Fitting an antibody Fv to an anti-sigma factor antagonist

A surface that mixes greasy side chains with acids and bases poses a double problem: a binder has to cover the hydrophobic parts without leaving polar groups buried and unpaired. Here that surface belonged to Stage II sporulation protein AA, the anti-sigma F factor antagonist, from Solirubrobacter.

Target sequence: MSELARVAAQWHGDLPVAVVHGEVDAANVAEIGVALRSLVTNRSSVLIVDLSPTTYLDSAGINLMFSLGDELRGRQLNLRLVIAPRSPISRMLAITGLDKAYPTYATLDEALSA

Starting Fv: VH: QVQLVQSGAEVKKPGSSVKVSCKASGGNFKIIFISWVRQAPGQGLEWMGWINLYVKVKNYAQKFQGRVIITADESSNTAYMELNSLKSEDTAVYYCAKMELEFPKDDPDGFVLYLDIWGQGTMVTVSS VL: DIVLTQTPLSLPVSLGDQASISCRSSQSVEDGNGYSYLHWYLQKPGQSPKLLIYKTSTRYSGVPDRFSGSGSGTDFTLKISRVEAEDLGVYFCSQGNESLQITFGAGTKLELK

Predicted structure:
Amino acid sequence: MSELARVAAQWHGDLPVAVVHGEVDAANVAEIGVALRSLVTNRSSVLIVDLSPTTYLDSAGINLMFSLGDELRGRQLNLRLVIAPRSPISRMLAITGLDKAYPTYATLDEALSA
Amino acid sequence: QVQLVQSGAEVKKPGSSVKVSCKASGGNFKIIFISWVRQAPGQGLEWMGWINLYVKVKNYAQKFQGRVIITADESSNTAYMELNSLKSEDTAVYYCAKMELEFPKDDPDGFVLYLDIWGQGTMVTVSS
Amino acid sequence: DIVLTQTPLSLPVSLGDQASISCRSSQSVEDGNGYSYLHWYLQKPGQSPKLLIYKTSTRYSGVPDRFSGSGSGTDFTLKISRVEAEDLGVYFCSQGNESLQITFGAGTKLELK
Repeated sequence: MSELARVAAQWHGDLPVAVVHGEVDAANVAEIGVALRSLVTNRSSVLIVDLSPTTYLDSAGINLMFSLGDELRGRQLNLRLVIAPRSPISRMLAITGLDKAYPTYATLDEALSA
Repeated sequence: QVQLVQSGAEVKKPGSSVKVSCKASGGNFKIIFISWVRQAPGQGLEWMGWINLYVKVKNYAQKFQGRVIITADESSNTAYMELNSLKSEDTAVYYCAKMELEFPKDDPDGFVLYLDIWGQGTMVTVSS
Repeated sequence: DIVLTQTPLSLPVSLGDQASISCRSSQSVEDGNGYSYLHWYLQKPGQSPKLLIYKTSTRYSGVPDRFSGSGSGTDFTLKISRVEAEDLGVYFCSQGNESLQITFGAGTKLELK
């Protein structure tokens, strides 16, 4: 199992934020997925996933984000994404369409106030 | 195991349009990209464009810009290629293929694109 | 636009021969970290093309080890150490990289003498 990525949890009131650090790939995507799903709560209609410190995301990681978004939508919950300008994964999100499928913000503050 | 099944052969007159379908089955359709490639009789391969099946991000070859329309229906996991204003030189076998997209770790602007699974091909004949 | 030039366009062989096919690109198809955008496909008579080698030298699943790819920069080579009857057909090189465009060489027909 890769130890290249981790999820750090933050709470802003009842609003969960998952901050994804490092490199997400097929070797660690299952563990990252468990960590992300553990932050879904009945106290918030939103999960924020902050990809600003994410340095790599392959097709397995992209698939995880789509799968998570679909799961949340089925529960009438919303996924919000944060990605800093000029992030190394920005073009990959655009080409795969992830940033078109879910509301995407340049800063955490913007995602929190949306 | 992704499989691609294309619609049947078509005979068309010059000036008309053709729409070829490509249904994907097996695999996870959220991230599937479909490329369209044609091959005139006795000729090589010409790439026409690609589409992401789920969110419909797409790109066209410059040669076909303005004549080709590539679309997708997420609910049926089907991609379509429509070629307008057909001419006799458009007579070809039209293939769909699953495009793999790899992201180089140390090159954020680079992408590796290759076609790993191909449909059976659709013969389109344009004759008067 | 990247142009791929294959040589030869026709390669007559006897079974058991070693075969070598060249692909030259108009621009470099490797990045500075060794990633390659050059791929090889085989189209057997009456069939769809099939992926044979990707990223210059990586054999696709199920491809025998008698196939090998090599090269760098603008010059790439596909070799078959011992040609078998099932290897006959047309070989295409291909690239797809930063512009999200895909191009093919004109093809090399591997055929019996």

All structures and binding effects here were computed and would need confirming by experiment. Numbering is sequential along each chain and follows no antibody scheme. Each mutant was compared with its parent, the best design up to that point.

The first mutant was heavy-chain I31T+Y54T+P108F. Ile31 and Tyr54 both rested on target Phe66, and Pro108 lay against target Pro88. The combination was predicted to be deleterious. No reliable binding pose emerged, so the new contacts were unknown. Thinner hydrophobic cover over target Phe66 may have contributed, as may the bulk added at 108.

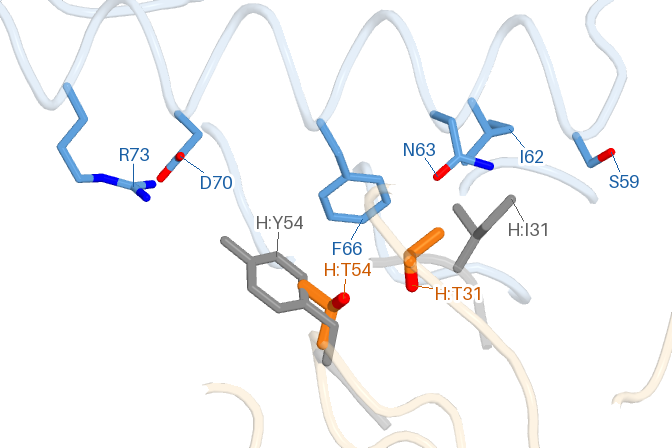
Heavy-chain I31T and Y54T near target Asn63, Phe66 and Asp70, with old side chains gray, new ones orange and target residues blue. The close-ups each come from a single predicted structure, whose polar contacts are dashed; only those that persist from model to model count as bonds in the text.

Light-chain E98Q altered a glutamate joined to target Arg91 by a backbone hydrogen bond. It was predicted to be neutral, and the parent was kept. The glutamine made no persistent contact, suggesting that the bond contributed little in this design.

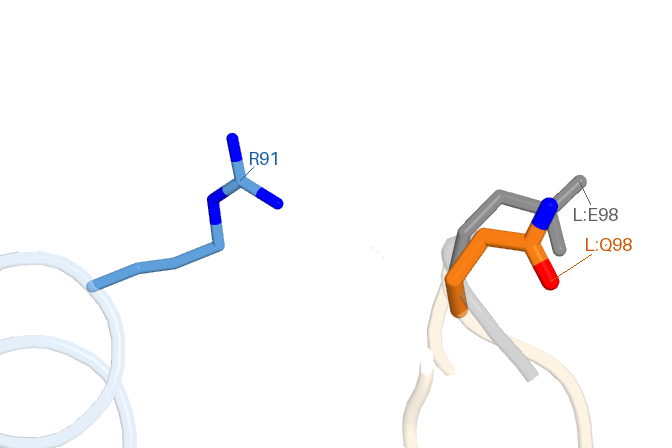
Light-chain E98Q beside target Arg91.

Heavy-chain K30S+F111D replaced a lysine that touched target Phe66 and paired with Asp70, and a phenylalanine lying on target Arg91, Met92 and Ile95. The calculation strongly disfavored it and could not place the antibody with confidence. Either losing the salt bridge or putting a carboxylate against hydrophobic residues could have been responsible.

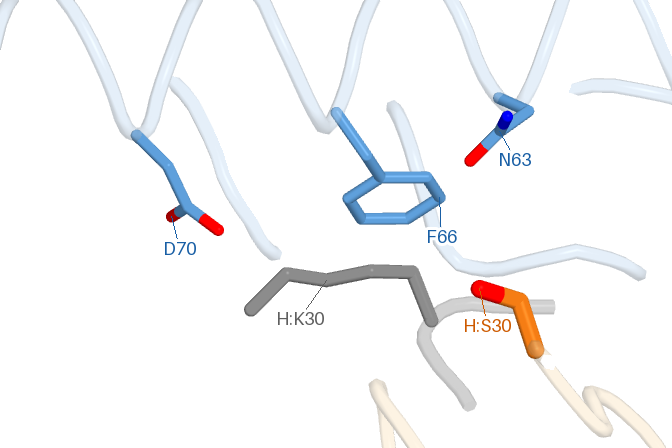
Heavy-chain K30S, laid onto the parent's pose, with target Asn63, Phe66 and Asp70.

Heavy-chain F33I changed a ring that sat against target Ile95 and Thr96. This was predicted to be deleterious, and the pose was uncertain. In this parent, the smaller branched side chain may have left too little packing in that area.

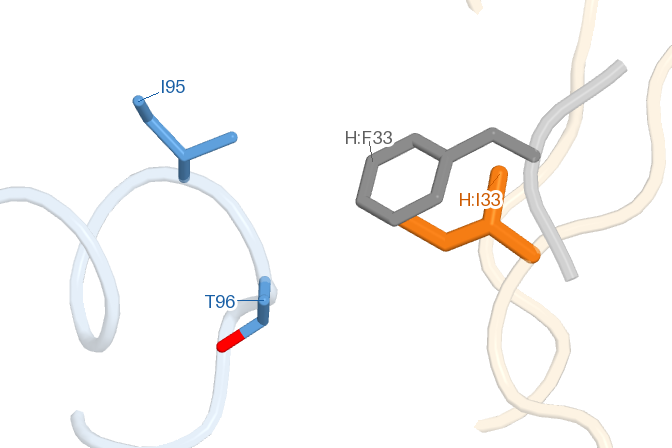
Heavy-chain F33I beside target Ile95 and Thr96.

In heavy-chain W50L+L101W, the old Trp50 had no lasting target contact and Leu101 only grazed target Ile95. The pair was predicted to be beneficial and became the parent. Leu50 made no steady contact either, but Trp101 settled against target Ser59, Ile62 and Thr96. The pose shifted: among other changes, heavy-chain Ile32 took over from Ile31 on target Phe66, and heavy-chain Glu74 paired with target Arg73. The broad indole plausibly filled space that leucine could not, although neither replacement was tested alone.

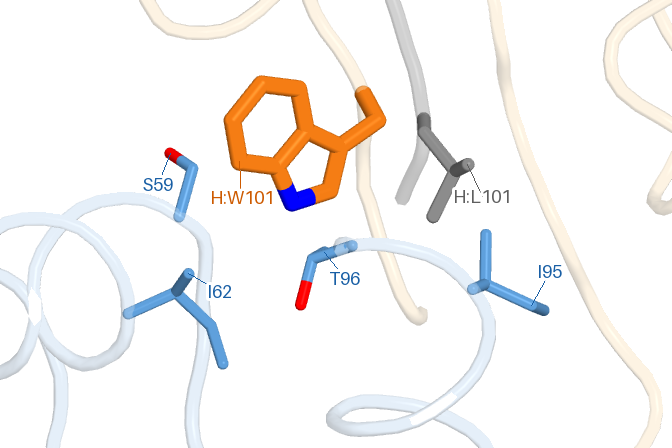
Heavy-chain L101W among target Ser59, Ile62, Ile95 and Thr96.

Next came heavy-chain G110D+F111L. Gly110 had a backbone hydrogen bond to target Arg91, and Phe111 leaned on target Ile95. The mutant was strongly disfavored by the calculation. Leu111 still reached target Ile95, but Asp110 only brushed target Arg91, and heavy-chain Asn52 lost its bond to the backbone of target Thr96. The loop may have needed glycine's conformational freedom, the aromatic ring, or both.

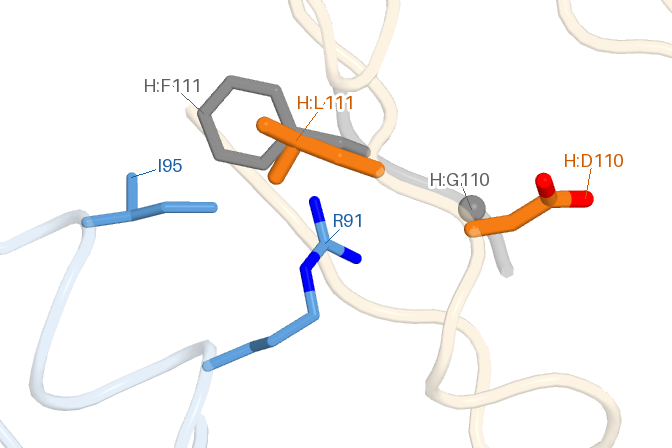
Heavy-chain G110D and F111L with target Arg91 and Ile95.

Heavy-chain W101N+P108D exchanged the tryptophan on target Ser59, Ile62 and Thr96, along with a proline whose backbone bonded to target Arg91. The predicted effect was strongly deleterious. Asp108 preserved the backbone bond, whereas Asn101 made only glancing contact with target Ser59 and Thr96. Lost indole packing was the likelier cause, though the added charge could not be excluded.

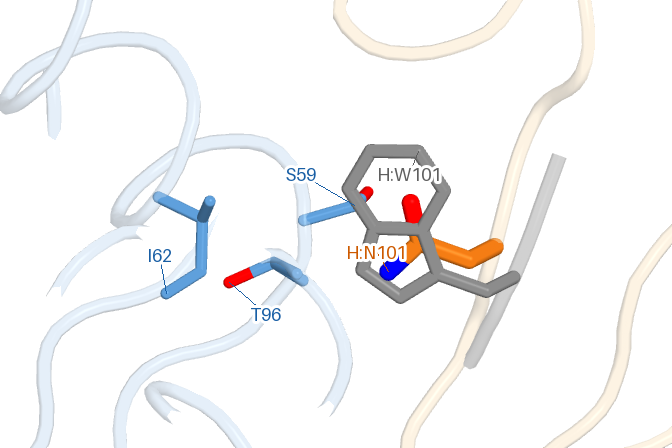
Heavy-chain W101N with target Ser59, Ile62 and Thr96.

Heavy-chain N52I replaced the asparagine that hydrogen-bonded to the backbone of target Thr96. The calculation disfavored it. Isoleucine scarcely reached target Ile95, and the salt bridge from heavy-chain Glu74 to target Arg73 also disappeared. A hydrocarbon side chain cannot satisfy a backbone polar group, which probably explained the cost.

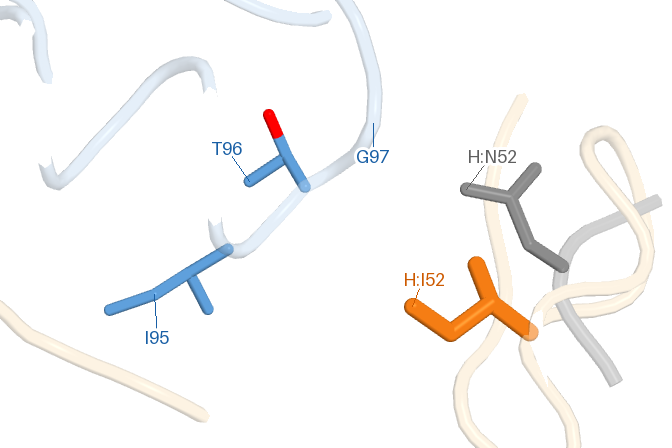
Heavy-chain N52I near target Ile95, Thr96 and Gly97.

Heavy-chain K30T+N52T+K105V changed a set of polar residues. Lys30 bonded to target Asn63 and Asp70, Asn52 bonded to target Thr96, and Lys105 lay on target Tyr56 while pairing with Glu23 and Asp25. This mutant was predicted to be strongly deleterious. Thr30 touched target Asn63 and Val105 touched target Tyr56, but the salt bridges were gone and Thr52 had no stable partner. Packing alone apparently could not replace these polar interactions, though their separate shares were unknown.

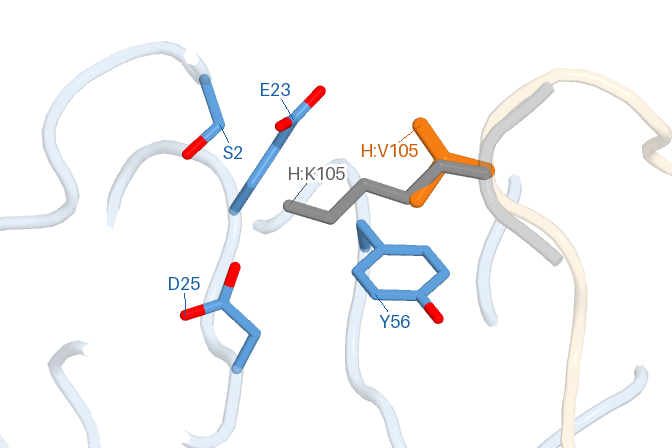
Heavy-chain K105V with target Glu23, Asp25 and Tyr56.

Heavy-chain I31N altered a residue with no consistent target contact in this parent. It was strongly disfavored by the calculation. Asn31 actually gained contact with target Asn63 and Phe66, while heavy-chain Lys30 lost its bond to the former and heavy-chain Ile32 left the latter. The contacts did not readily explain so large a penalty; perhaps isoleucine helped shape the loop.

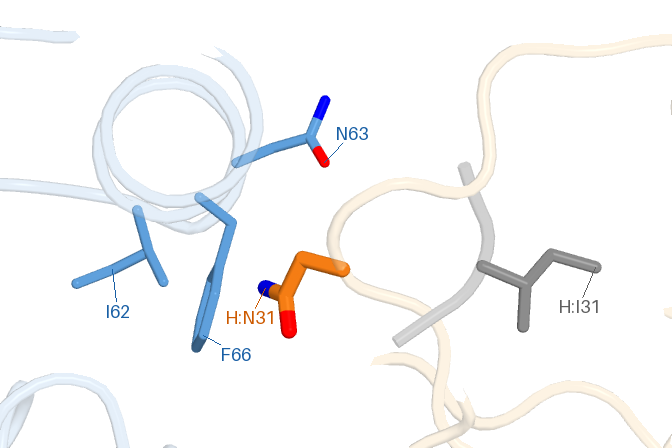
Heavy-chain I31N, with the parent laid onto the new pose, near target Ile62, Asn63 and Phe66.

In heavy-chain N52H+Y54F, the old asparagine bonded to the backbone of target Thr96 and the tyrosine rested on target Phe66. The result was predicted to be neutral, so the parent stayed. His52 retained the hydrogen bond and also touched target Phe66, while Phe54 lay against target Phe66 and Asp70. Each seemed to preserve the relevant chemistry, a hydrogen-bonding group at 52 and a packing surface at 54.

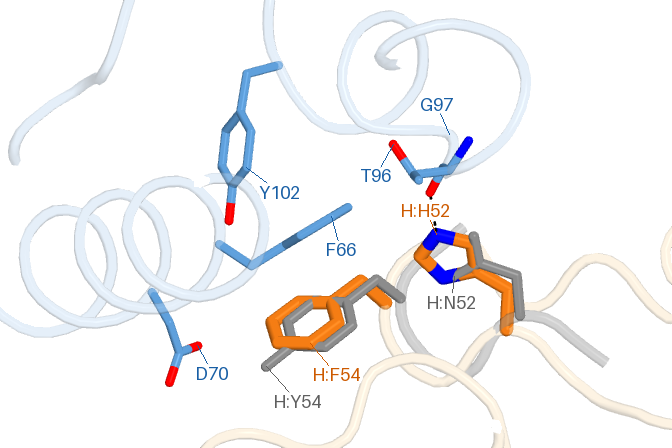
Heavy-chain N52H and Y54F with target Phe66, Asp70 and Thr96.

Heavy-chain F103W+F111L changed two rings. Phe103 contacted target Arg91, Met92 and Ile95 and made a backbone bond to target Tyr56, while Phe111 touched target Ile95. The calculation strongly disfavored the pair. Trp103 kept the bond but now lay on target Tyr56, Ile89 and Met92. Leu111 stayed on target Ile95, and heavy-chain Asn52 lost its hydrogen bond. The indole may have been too large here, but both mutants containing F111L lost that Asn52 bond, so the leucine was also suspect.

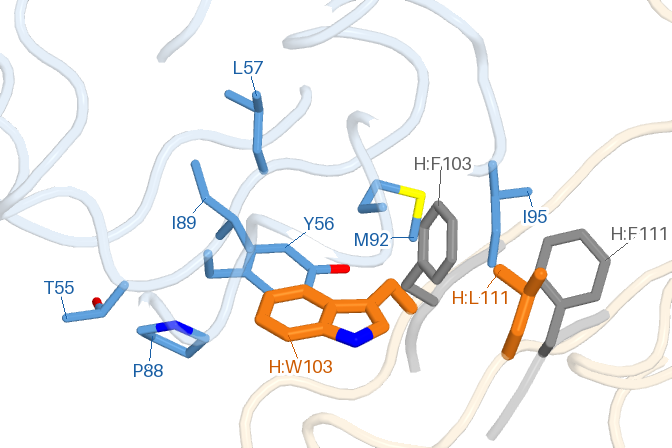
Heavy-chain F103W and F111L among target Tyr56, Ile89, Met92 and Ile95.

Heavy-chain F33I+Y54R was combined with light-chain S99A. Phe33 touched target Thr96, Tyr54 touched target Phe66, and the serine had no regular target contact. This mutant was favored by the calculation and became the parent. Arg54 stayed against target Phe66 and added a salt bridge to target Asp70 and a hydrogen bond to target Tyr102. Ile33 met target Ile95, heavy-chain Ile31 returned to target Phe66, and Ala99 remained unengaged. Arginine's long stem and charged tip plausibly suited a ring next to an acid. F33I had been disfavored alone, so its effect may have been outweighed here or altered by the arrival of heavy-chain Trp101.

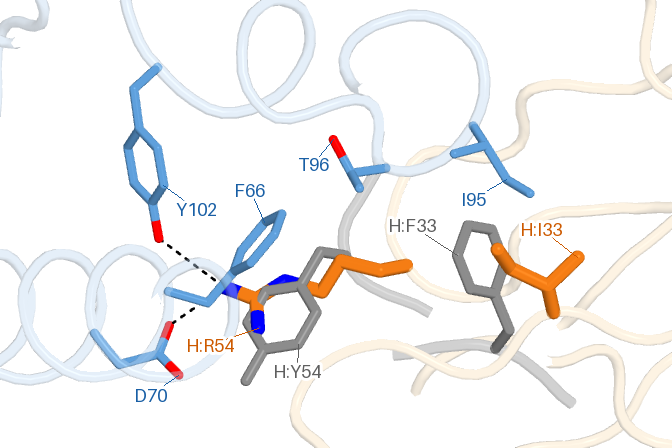
Heavy-chain F33I and Y54R with target Phe66, Asp70, Ile95, Thr96 and Tyr102.

Heavy-chain V55Y+W101S replaced a valine against target Gly97 and Ala101, and the tryptophan then on target Ser59, Ile95 and Thr96. It was predicted to be strongly deleterious, with no dependable pose. This fitted the earlier result with a small polar residue at heavy-chain 101, although tyrosine might also have crowded the valine's place.

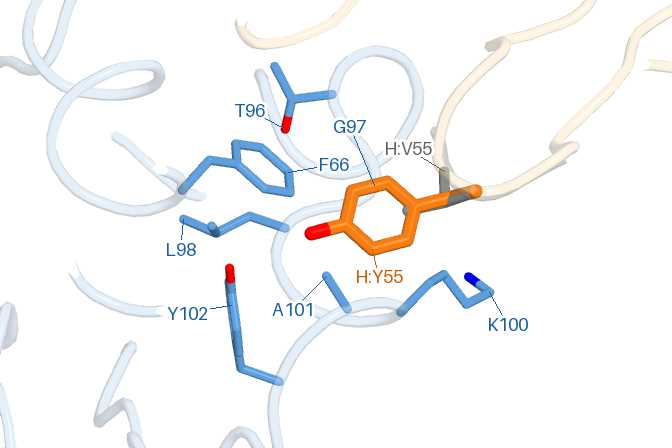
Heavy-chain V55Y, laid onto the parent's pose, near target Gly97, Lys100 and Ala101.

Heavy-chain M99V shortened a side chain that only skimmed target Ile95. The replacement was predicted to be beneficial and was kept. Valine touched that residue just as lightly, so the contacts did not explain the gain. A beta-branched residue might have steadied the base of CDR-H3.

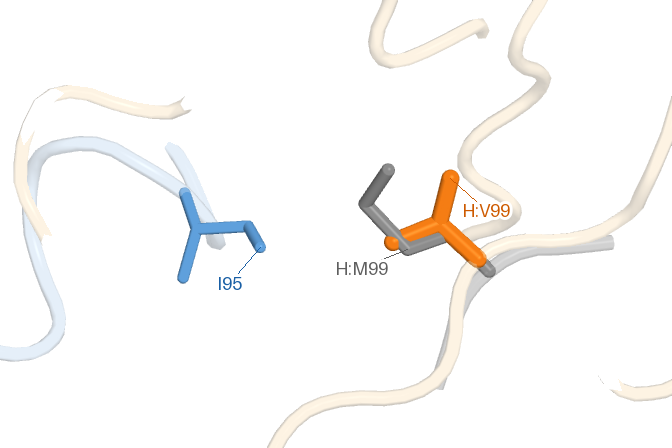
Heavy-chain M99V beside target Ile95.

That mutant was the best overall, carrying heavy-chain F33I+W50L+Y54R+M99V+L101W and light-chain S99A. The calculation strongly favored it over the starting design, and its interface was predicted with confidence.

Final Fv: VH: QVQLVQSGAEVKKPGSSVKVSCKASGGNFKIIIISWVRQAPGQGLEWMGLINLRVKVKNYAQKFQGRVIITADESSNTAYMELNSLKSEDTAVYYCAKVEWEFPKDDPDGFVLYLDIWGQGTMVTVSS VL: DIVLTQTPLSLPVSLGDQASISCRSSQSVEDGNGYSYLHWYLQKPGQSPKLLIYKTSTRYSGVPDRFSGSGSGTDFTLKISRVEAEDLGVYFCSQGNEALQITFGAGTKLELK

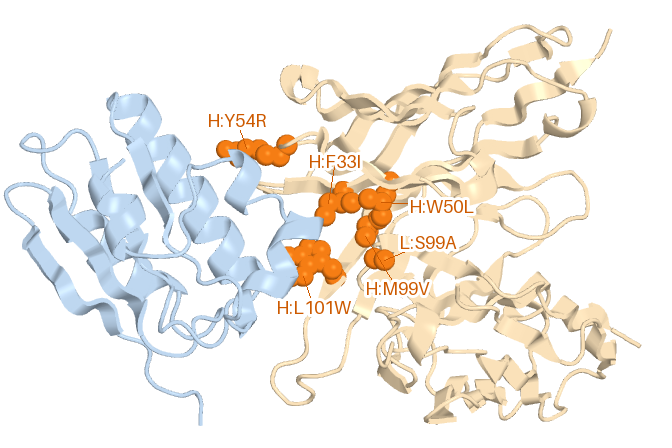
The whole final complex, with the target pale blue, the binder pale orange and side chains that differ from the start as orange spheres.

Taken together, the predictions favored a hydrophobic center over target Ile62, Met92, Ile95 and Thr96. It was supplied by a large aromatic at heavy-chain 101 and phenylalanine at 103, helped by heavy-chain Ile33 and light-chain Leu100. Around it, they favored long basic side chains facing the target's acids: heavy-chain Lys30 and Arg54 covered target Phe66 while pairing with Asp70, and heavy-chain Lys105 paired with target Glu23 and Asp25. Arg54 also lay close to target Arg73, a possible source of repulsion. The preferred design kept a hydrogen-bonding side chain at heavy-chain 52 for the target backbone and isoleucine at heavy-chain 31. It held target Arg91 through the backbone of heavy-chain Pro108 and Gly110 and a salt bridge from light-chain Glu98.

On the heavy chain, the predictions most directly argued against asparagine at 31 and a nonpolar residue at 52. They also disfavored mutants with small polar residues at 101, bulkier rings at 55 or 103, missing interface lysines, or replacements of Gly110 or Phe111, although those warnings all came from combined replacements.